# Mutating a minibinder along the strand edge of a DUF7149 protein

The exposed edge of a β-strand poses a double chemical problem. Its backbone amides and carbonyls need hydrogen-bond partners in the proper register, while the greasy and charged side chains around it need complementary neighbours. Such a site on a DUF7149 domain-containing protein from *Staphylococcus pseudintermedius* was the target of a 64-residue minibinder. All structures and binding changes described here were computed, not measured in the laboratory.

Target sequence: MMSKEKLNTKAFQEIIAYYLNERLIYKNLEIKKVIITNGLSWFIIEAKEIEKYFFKNKNLIDLVTKFYNNQLSSNKTDFLYSEVIAPEIDKSIEKGITIAHFDLRHALKQGDKIEIKKII

Starting binder: DDDDDEEILFYAEADEDNARIIVPVLREVLGDDEAAQPVVPGAPRRRIVYRRRRGGRWTARLLQ

In the starting model, the binder's first strand paired with the target backbone from Glu30 to Thr37. Its helix lay against target Trp42, and its other strands faced target Glu14, Tyr18 and Glu22. Every mutation was made in the binder, and each design was compared with the parent sequence, meaning the best design up to that point.

## 1. Tyr11Gly and Arg61Glu

The Tyr11Gly and Arg61Glu design was predicted to underperform the parent sequence. Binder Tyr11 had packed against target Ala11, Ile15 and Ile36 and hydrogen-bonded to Glu14, while third-strand Arg61 formed a salt bridge with target Glu22. The mutant could not be placed reliably, perhaps because glycine removed packing and glutamate reversed a complementary charge.

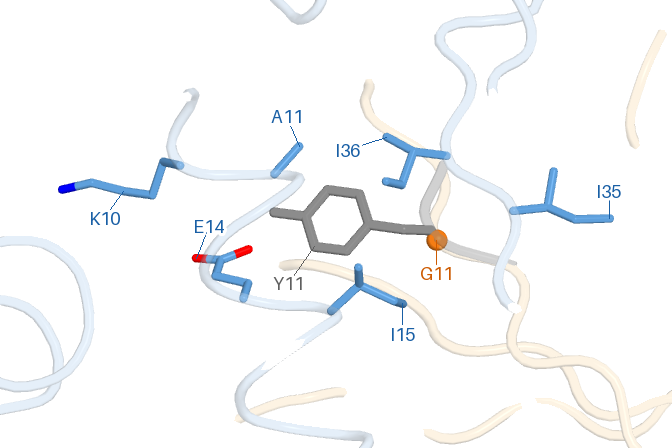
Tyr11Gly near target Ala11, Glu14, Ile15 and Ile36, with the old side chain gray, the new residue orange and the target's residues blue. Throughout, dashed lines are the polar contacts of just the one model drawn; the description keeps to bonds found in a majority of the models.

## 2. Phe10Tyr and Asn18Gln

Phe10Tyr with Asn18Gln probably impaired binding, according to the prediction. First-strand Phe10 had rested on target Ile35 and Trp42, whereas helical Asn18 only grazed the target. No dependable complex emerged, so a cost for burying the new hydroxyl remained conjecture.

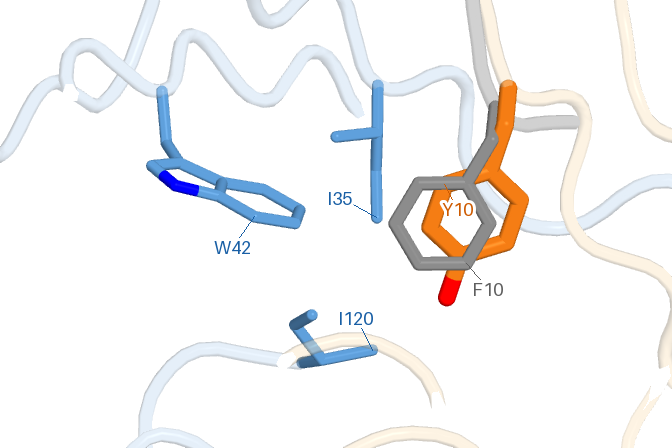
Phe10Tyr beside target Ile35, Trp42 and Ile120.

## 3. Leu9Lys and Glu28Val

Predicted binding after Leu9Lys and Glu28Val was weaker. Binder Leu9 had nestled among target Ile15, Tyr18, Ile31 and Val34, while helical Glu28 was peripheral. The mutant's placement was uncertain, plausibly because lysine's charge is costly to strip of water in a nonpolar pocket.

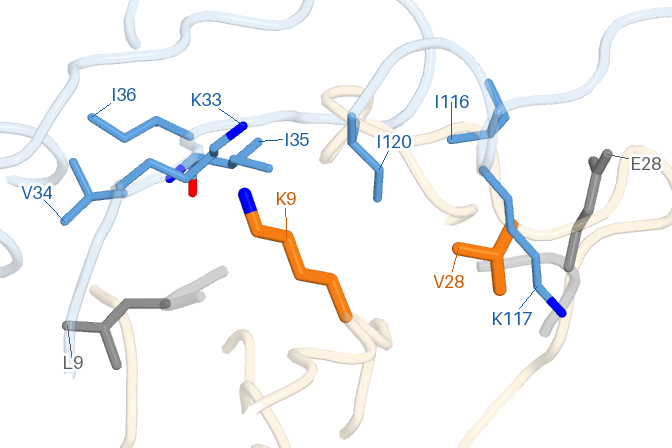
Leu9Lys and Glu28Val overlaid on the parent's pose, with target Val34, Ile35, Ile116 and Lys117.

## 4. Phe10Asp, Val25Ser and Leu63Met

With Phe10Asp, Val25Ser and Leu63Met, the binder was expected to hold the target less avidly. Binder Phe10 and helical Val25 had both touched target Trp42, and loop residue Leu63 had touched target Tyr18. No trustworthy arrangement was found; two small polar side chains presumably covered the tryptophan poorly.

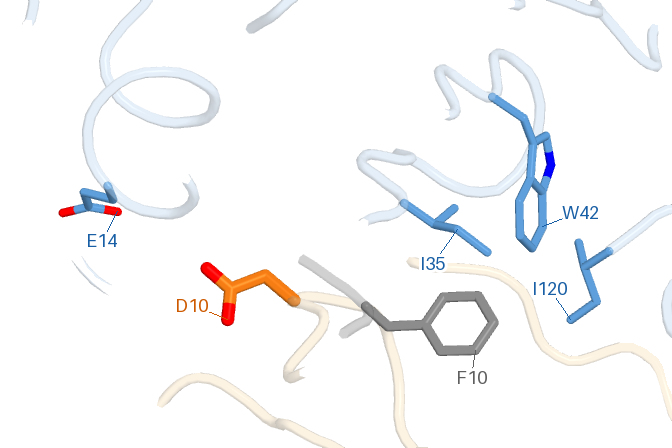
Phe10Asp overlaid on the parent's pose, near target Ile35, Trp42 and Ile120.

## 5. Phe10Ile and Ala12Val

The Phe10Ile and Ala12Val design outperformed the parent sequence in the calculation, and both mutations were kept. Binder Ile10 touched target Ile35 but no longer Trp42, and Val12, like alanine, merely brushed target Thr37. Binder Glu28 gained a backbone hydrogen bond with target Lys117, while binder Arg61 and Leu63 lost their contacts. The contacts did not explain the gain, but β-branched residues favor strands and may have steadied this one.

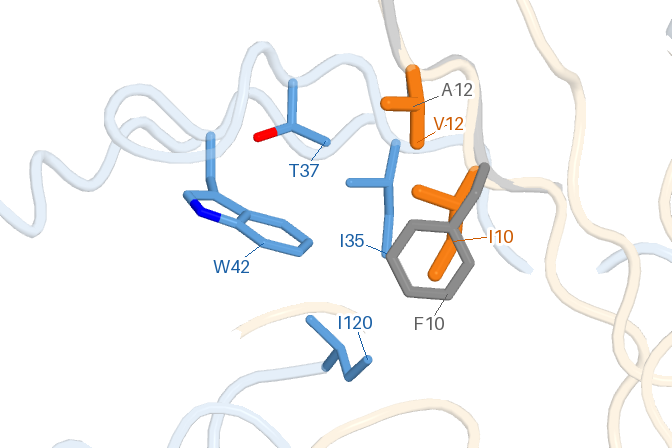
Phe10Ile and Ala12Val with target Ile35, Thr37 and Trp42.

## 6. Ile10Glu, Tyr11Phe and Arg47Leu

Ile10Glu, Tyr11Phe and Arg47Leu severely impaired predicted binding. They put a charge where the binder had met target Ile35 and removed two partners of target Glu14: the Tyr11 hydroxyl and second-strand Arg47. Without a reliable structure or single mutants, these effects could not be separated.

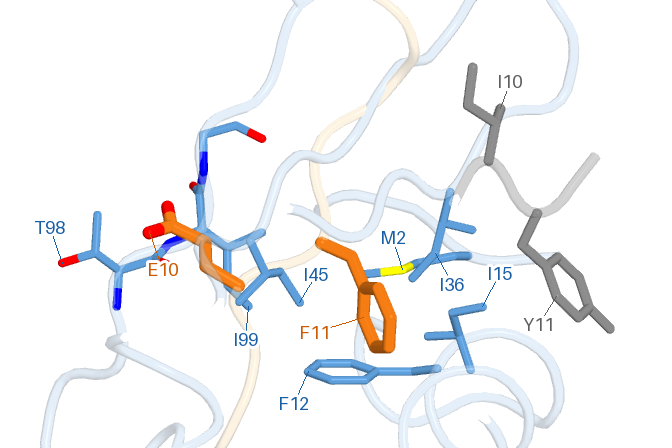
Tyr11Phe and Ile10Glu overlaid on the parent's pose, with target Phe12, Ile15 and Ile36.

## 7. Glu6Thr and Val25Ile

Computed binding after Glu6Thr and Val25Ile was stronger, and both entered the parent sequence. Binder Thr6 lay against target Lys32, as glutamate had. Binder residue 25 kept target Trp42 and exchanged Leu104 for Ile116. The extra carbon may have fitted this hydrophobic patch better, or threonine may have suited the first strand.

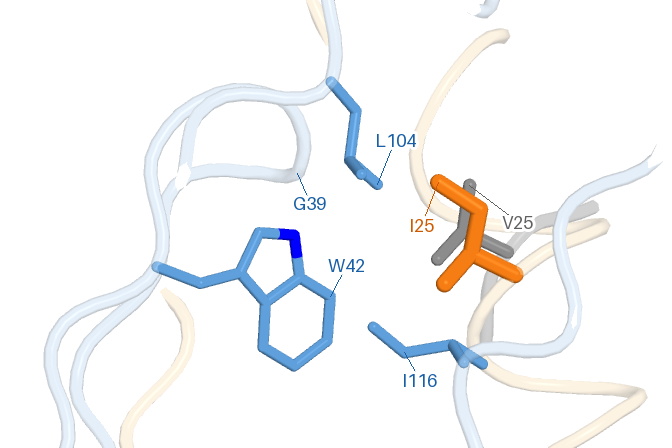
Val25Ile among target Gly39, Trp42, Leu104 and Ile116.

## 8. Glu7Trp and Ile10Lys

With Glu7Trp and Ile10Lys, the binder was predicted to bind far less avidly. First-strand Glu7 had hydrogen-bonded to target Asn28 and paired with the backbone of Glu30 and Lys32, while binder Ile10 covered target Ile35. The complex became ill-defined, and either the bulky indole or the new charge could have been responsible.

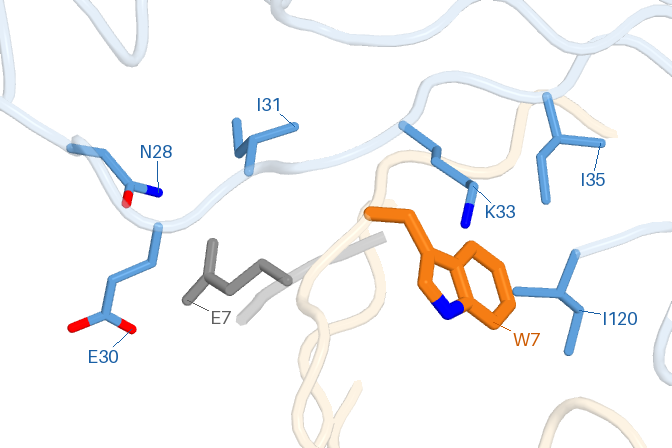
Glu7Trp near target Asn28, Glu30 and Ile31.

## 9. Glu13Asn and Val29Ile

The Glu13Asn and Val29Ile design underperformed the parent sequence in the model. At the end of the first strand, Asn13 kept the backbone bond to target Thr37 but lost glutamate's contacts with target Met1, Met2 and Ala11. Helical Ile29 added target Trp42 to Ile116 and Ile120, yet binder Asn18 lost its hydrogen bond to target Asn38. The larger side chain may have nudged the helix.

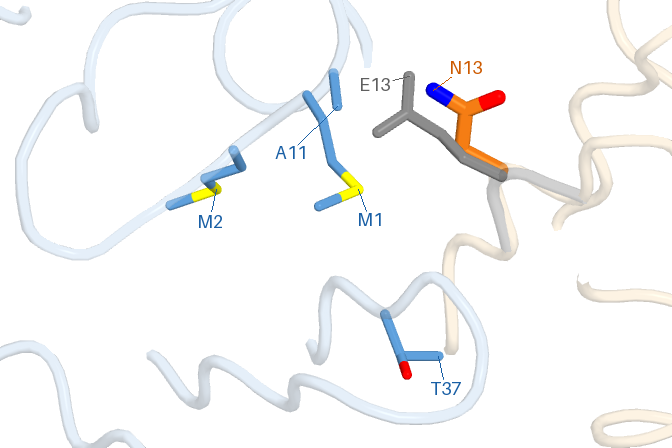
Glu13Asn with target Met1, Met2, Ala11 and Thr37.

## 10. Thr6Asp and Ile22Phe

Thr6Asp with Ile22Phe probably impaired binding, as modelled. Binder Asp6 still touched target Lys32. In the helix, residue 22 kept target Gly39 but lost Asn38, and binder Ile25 traded target Trp42 for Leu104. The ring may have unseated the helix, although aspartate's low strand propensity offered another explanation.

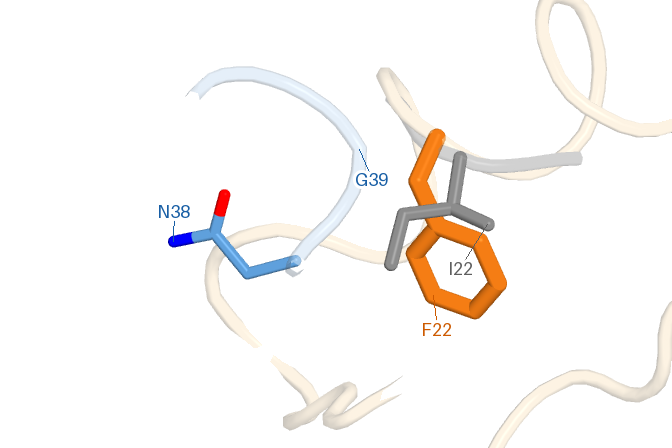
Ile22Phe beside target Asn38 and Gly39.

## 11. Ile8Met and Arg47Tyr

Predicted binding after Ile8Met and Arg47Tyr was about the same, so the parent sequence stood. First-strand Met8 covered target Lys33 and Ile35, as isoleucine had. Binder Tyr47 gave up the salt bridge to target Glu14 but also escaped the like charge of target Lys10, changes that may have offset each other.

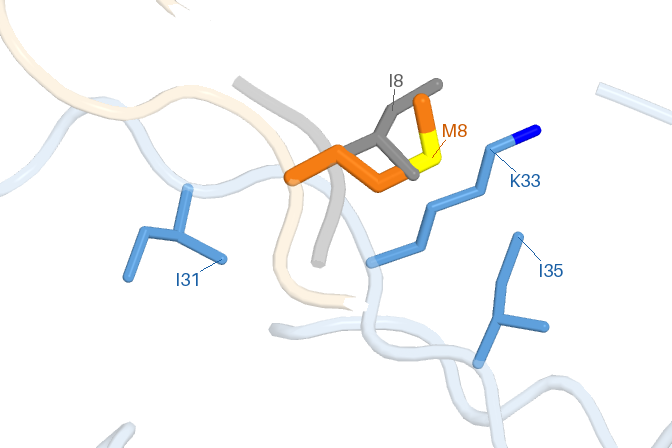
Ile8Met with target Ile31, Lys33 and Ile35.

## 12. Glu7Leu and Arg54Gln

With Glu7Leu and Arg54Gln, the modelled binder may well have bound less avidly. Leu7 still lay against target Glu30 and Ile31 but lost the hydrogen bonds to Asn28 and the Glu30 backbone. Binder loop residue 54 lost only a glancing contact with target Glu30, so frayed strand pairing seemed the likelier cause.

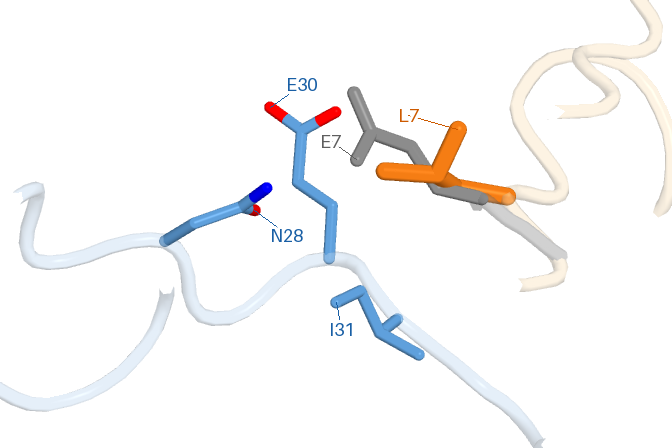
Glu7Leu beside target Asn28, Glu30 and Ile31.

## 13. Ile8Val and Val12Ala

The Ile8Val and Val12Ala design fell far short of the parent sequence in the prediction. Binder Val8 still met target Lys33 and Ile35, and binder Ala12 still skimmed target Thr37, so direct contacts did not account for the drop. Thinner packing or a less stable strand may have contributed.

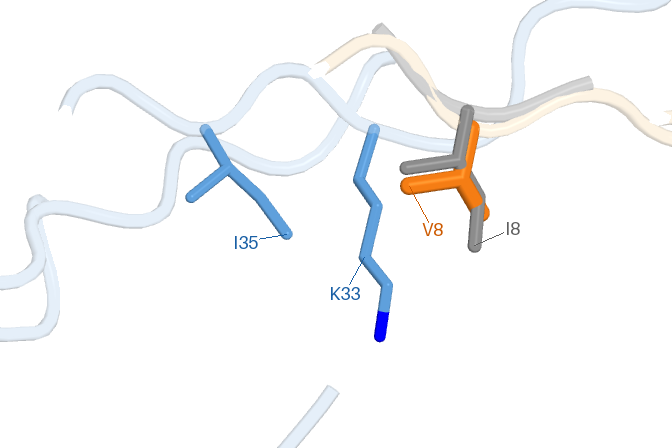
Ile8Val against target Lys33 and Ile35.

## 14. Glu7Gln and Leu9Lys

Glu7Gln with Leu9Lys was predicted to impair binding greatly. No credible complex was obtained. Glutamine could in principle have kept the hydrogen bond to target Asn28, so suspicion fell again on lysine replacing the leucine held by target Ile15, Tyr18, Ile31 and Val34.

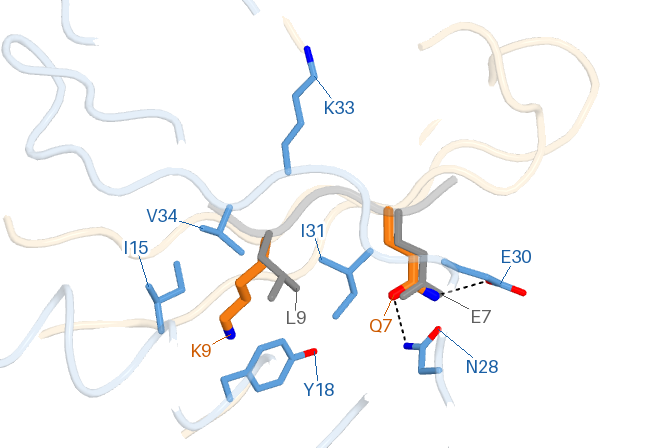
Glu7Gln and Leu9Lys with target Ile15, Tyr18, Asn28, Ile31 and Val34.

## 15. Tyr11Trp, Pro24Ala and Arg45Glu

Modelled binding after Tyr11Trp, Pro24Ala and Arg45Glu was stronger, and all three were carried forward. Trp11 preserved the backbone bonds to target Ile35 and Thr37 and the contact with Ile15; it reached Tyr18 while releasing Ala11, Glu14 and Ile36. The broad indole may have suited this face of the target helix. Binder residues 24, in the helix, and 45, in the second strand, made no lasting target contact before or after, but removing a helical proline could have stabilized the fold.

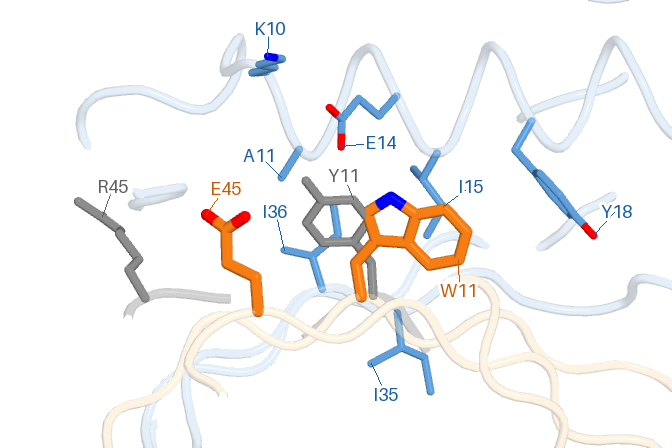
Tyr11Trp and Arg45Glu with target Lys10, Glu14, Ile15 and Tyr18.

## 16. Asp5Asn, Glu7Arg and Glu13Gln

With Asp5Asn, Glu7Arg and Glu13Gln, the binder was expected to bind far less avidly. Loop residue Asn5 and strand residue Arg7 replaced like-charge encounters with target Glu30 by a hydrogen bond and a salt bridge, and binder Gln13 stayed paired with target Thr37. However, Arg7 approached positively charged target Lys32 and lost the bonds to Asn28 and the Glu30 backbone. Binder Leu9 and Trp11 also left target Ile15, suggesting that local charge pairing came at the expense of central packing.

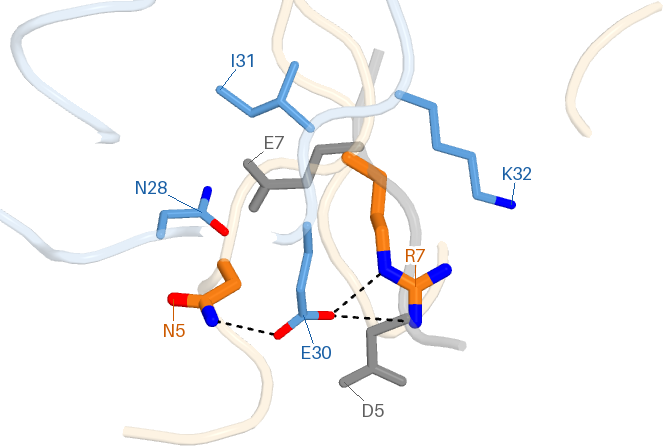
Glu7Arg and Asp5Asn near target Asn28, Glu30, Ile31 and Lys32.

## 17. Ile10Leu and Glu13Asn

The Ile10Leu and Glu13Asn design was predicted to outperform the parent sequence, and both mutations were retained. Leu10 kept the contact with target Ile35, and Asn13 the backbone bond to target Thr37. Binder Trp11 gained target Ala11, and binder Ile25 regained target Ile116, suggesting a subtle reseating. Because Glu13Asn had also appeared in the unsuccessful design 9, the gain may have come from leucine or depended on the changed background.

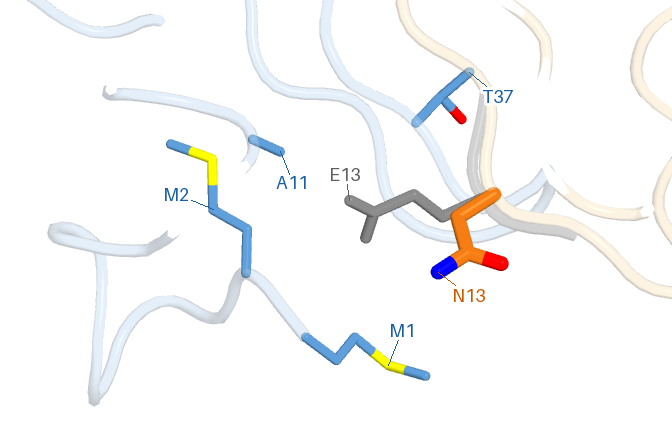
Glu13Asn near target Met1, Met2, Ala11 and Thr37.

## What the target asked of a binder

Design 17 was the best overall, with a confidently modelled interface and far better predicted binding than the start. It carried Glu6Thr, Phe10Leu, Tyr11Trp, Ala12Val, Glu13Asn, Pro24Ala, Val25Ile and Arg45Glu.

Final binder: DDDDDTEILLWVNADEDNARIIVAILREVLGDDEAAQPVVPGAPERRIVYRRRRGGRWTARLLQ

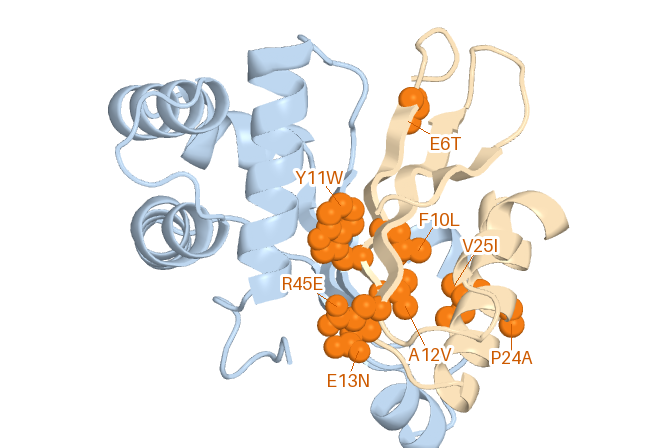
The final complex, with the target pale blue, the binder pale orange and side chains that differ from the start as orange spheres.

Since mutations always came in groups, preferences at single positions remained inferences. The predictions favored a binder strand paired with the target backbone through positions 7, 9, 11 and 13. Along it they favored glutamate at 7 for target Asn28, isoleucine or methionine at 8, leucine in the nonpolar pocket at 9, an aliphatic residue at 10 over target Ile35, tryptophan at 11 against target Ile15 and Tyr18, and valine at 12. On the binder helix, aliphatic Ile22, Ile25 and Val29 covered the patch around target Trp42 and Ile116.

The predictions disfavored designs that put charge at binder positions 9 or 10, replaced Glu7, shortened residues 8 and 12 together, or introduced glycine at 11, phenylalanine at 22 or serine at 25. Overall, they appeared to reward intact strand pairing and well-fitted hydrophobic packing more than peripheral salt bridges.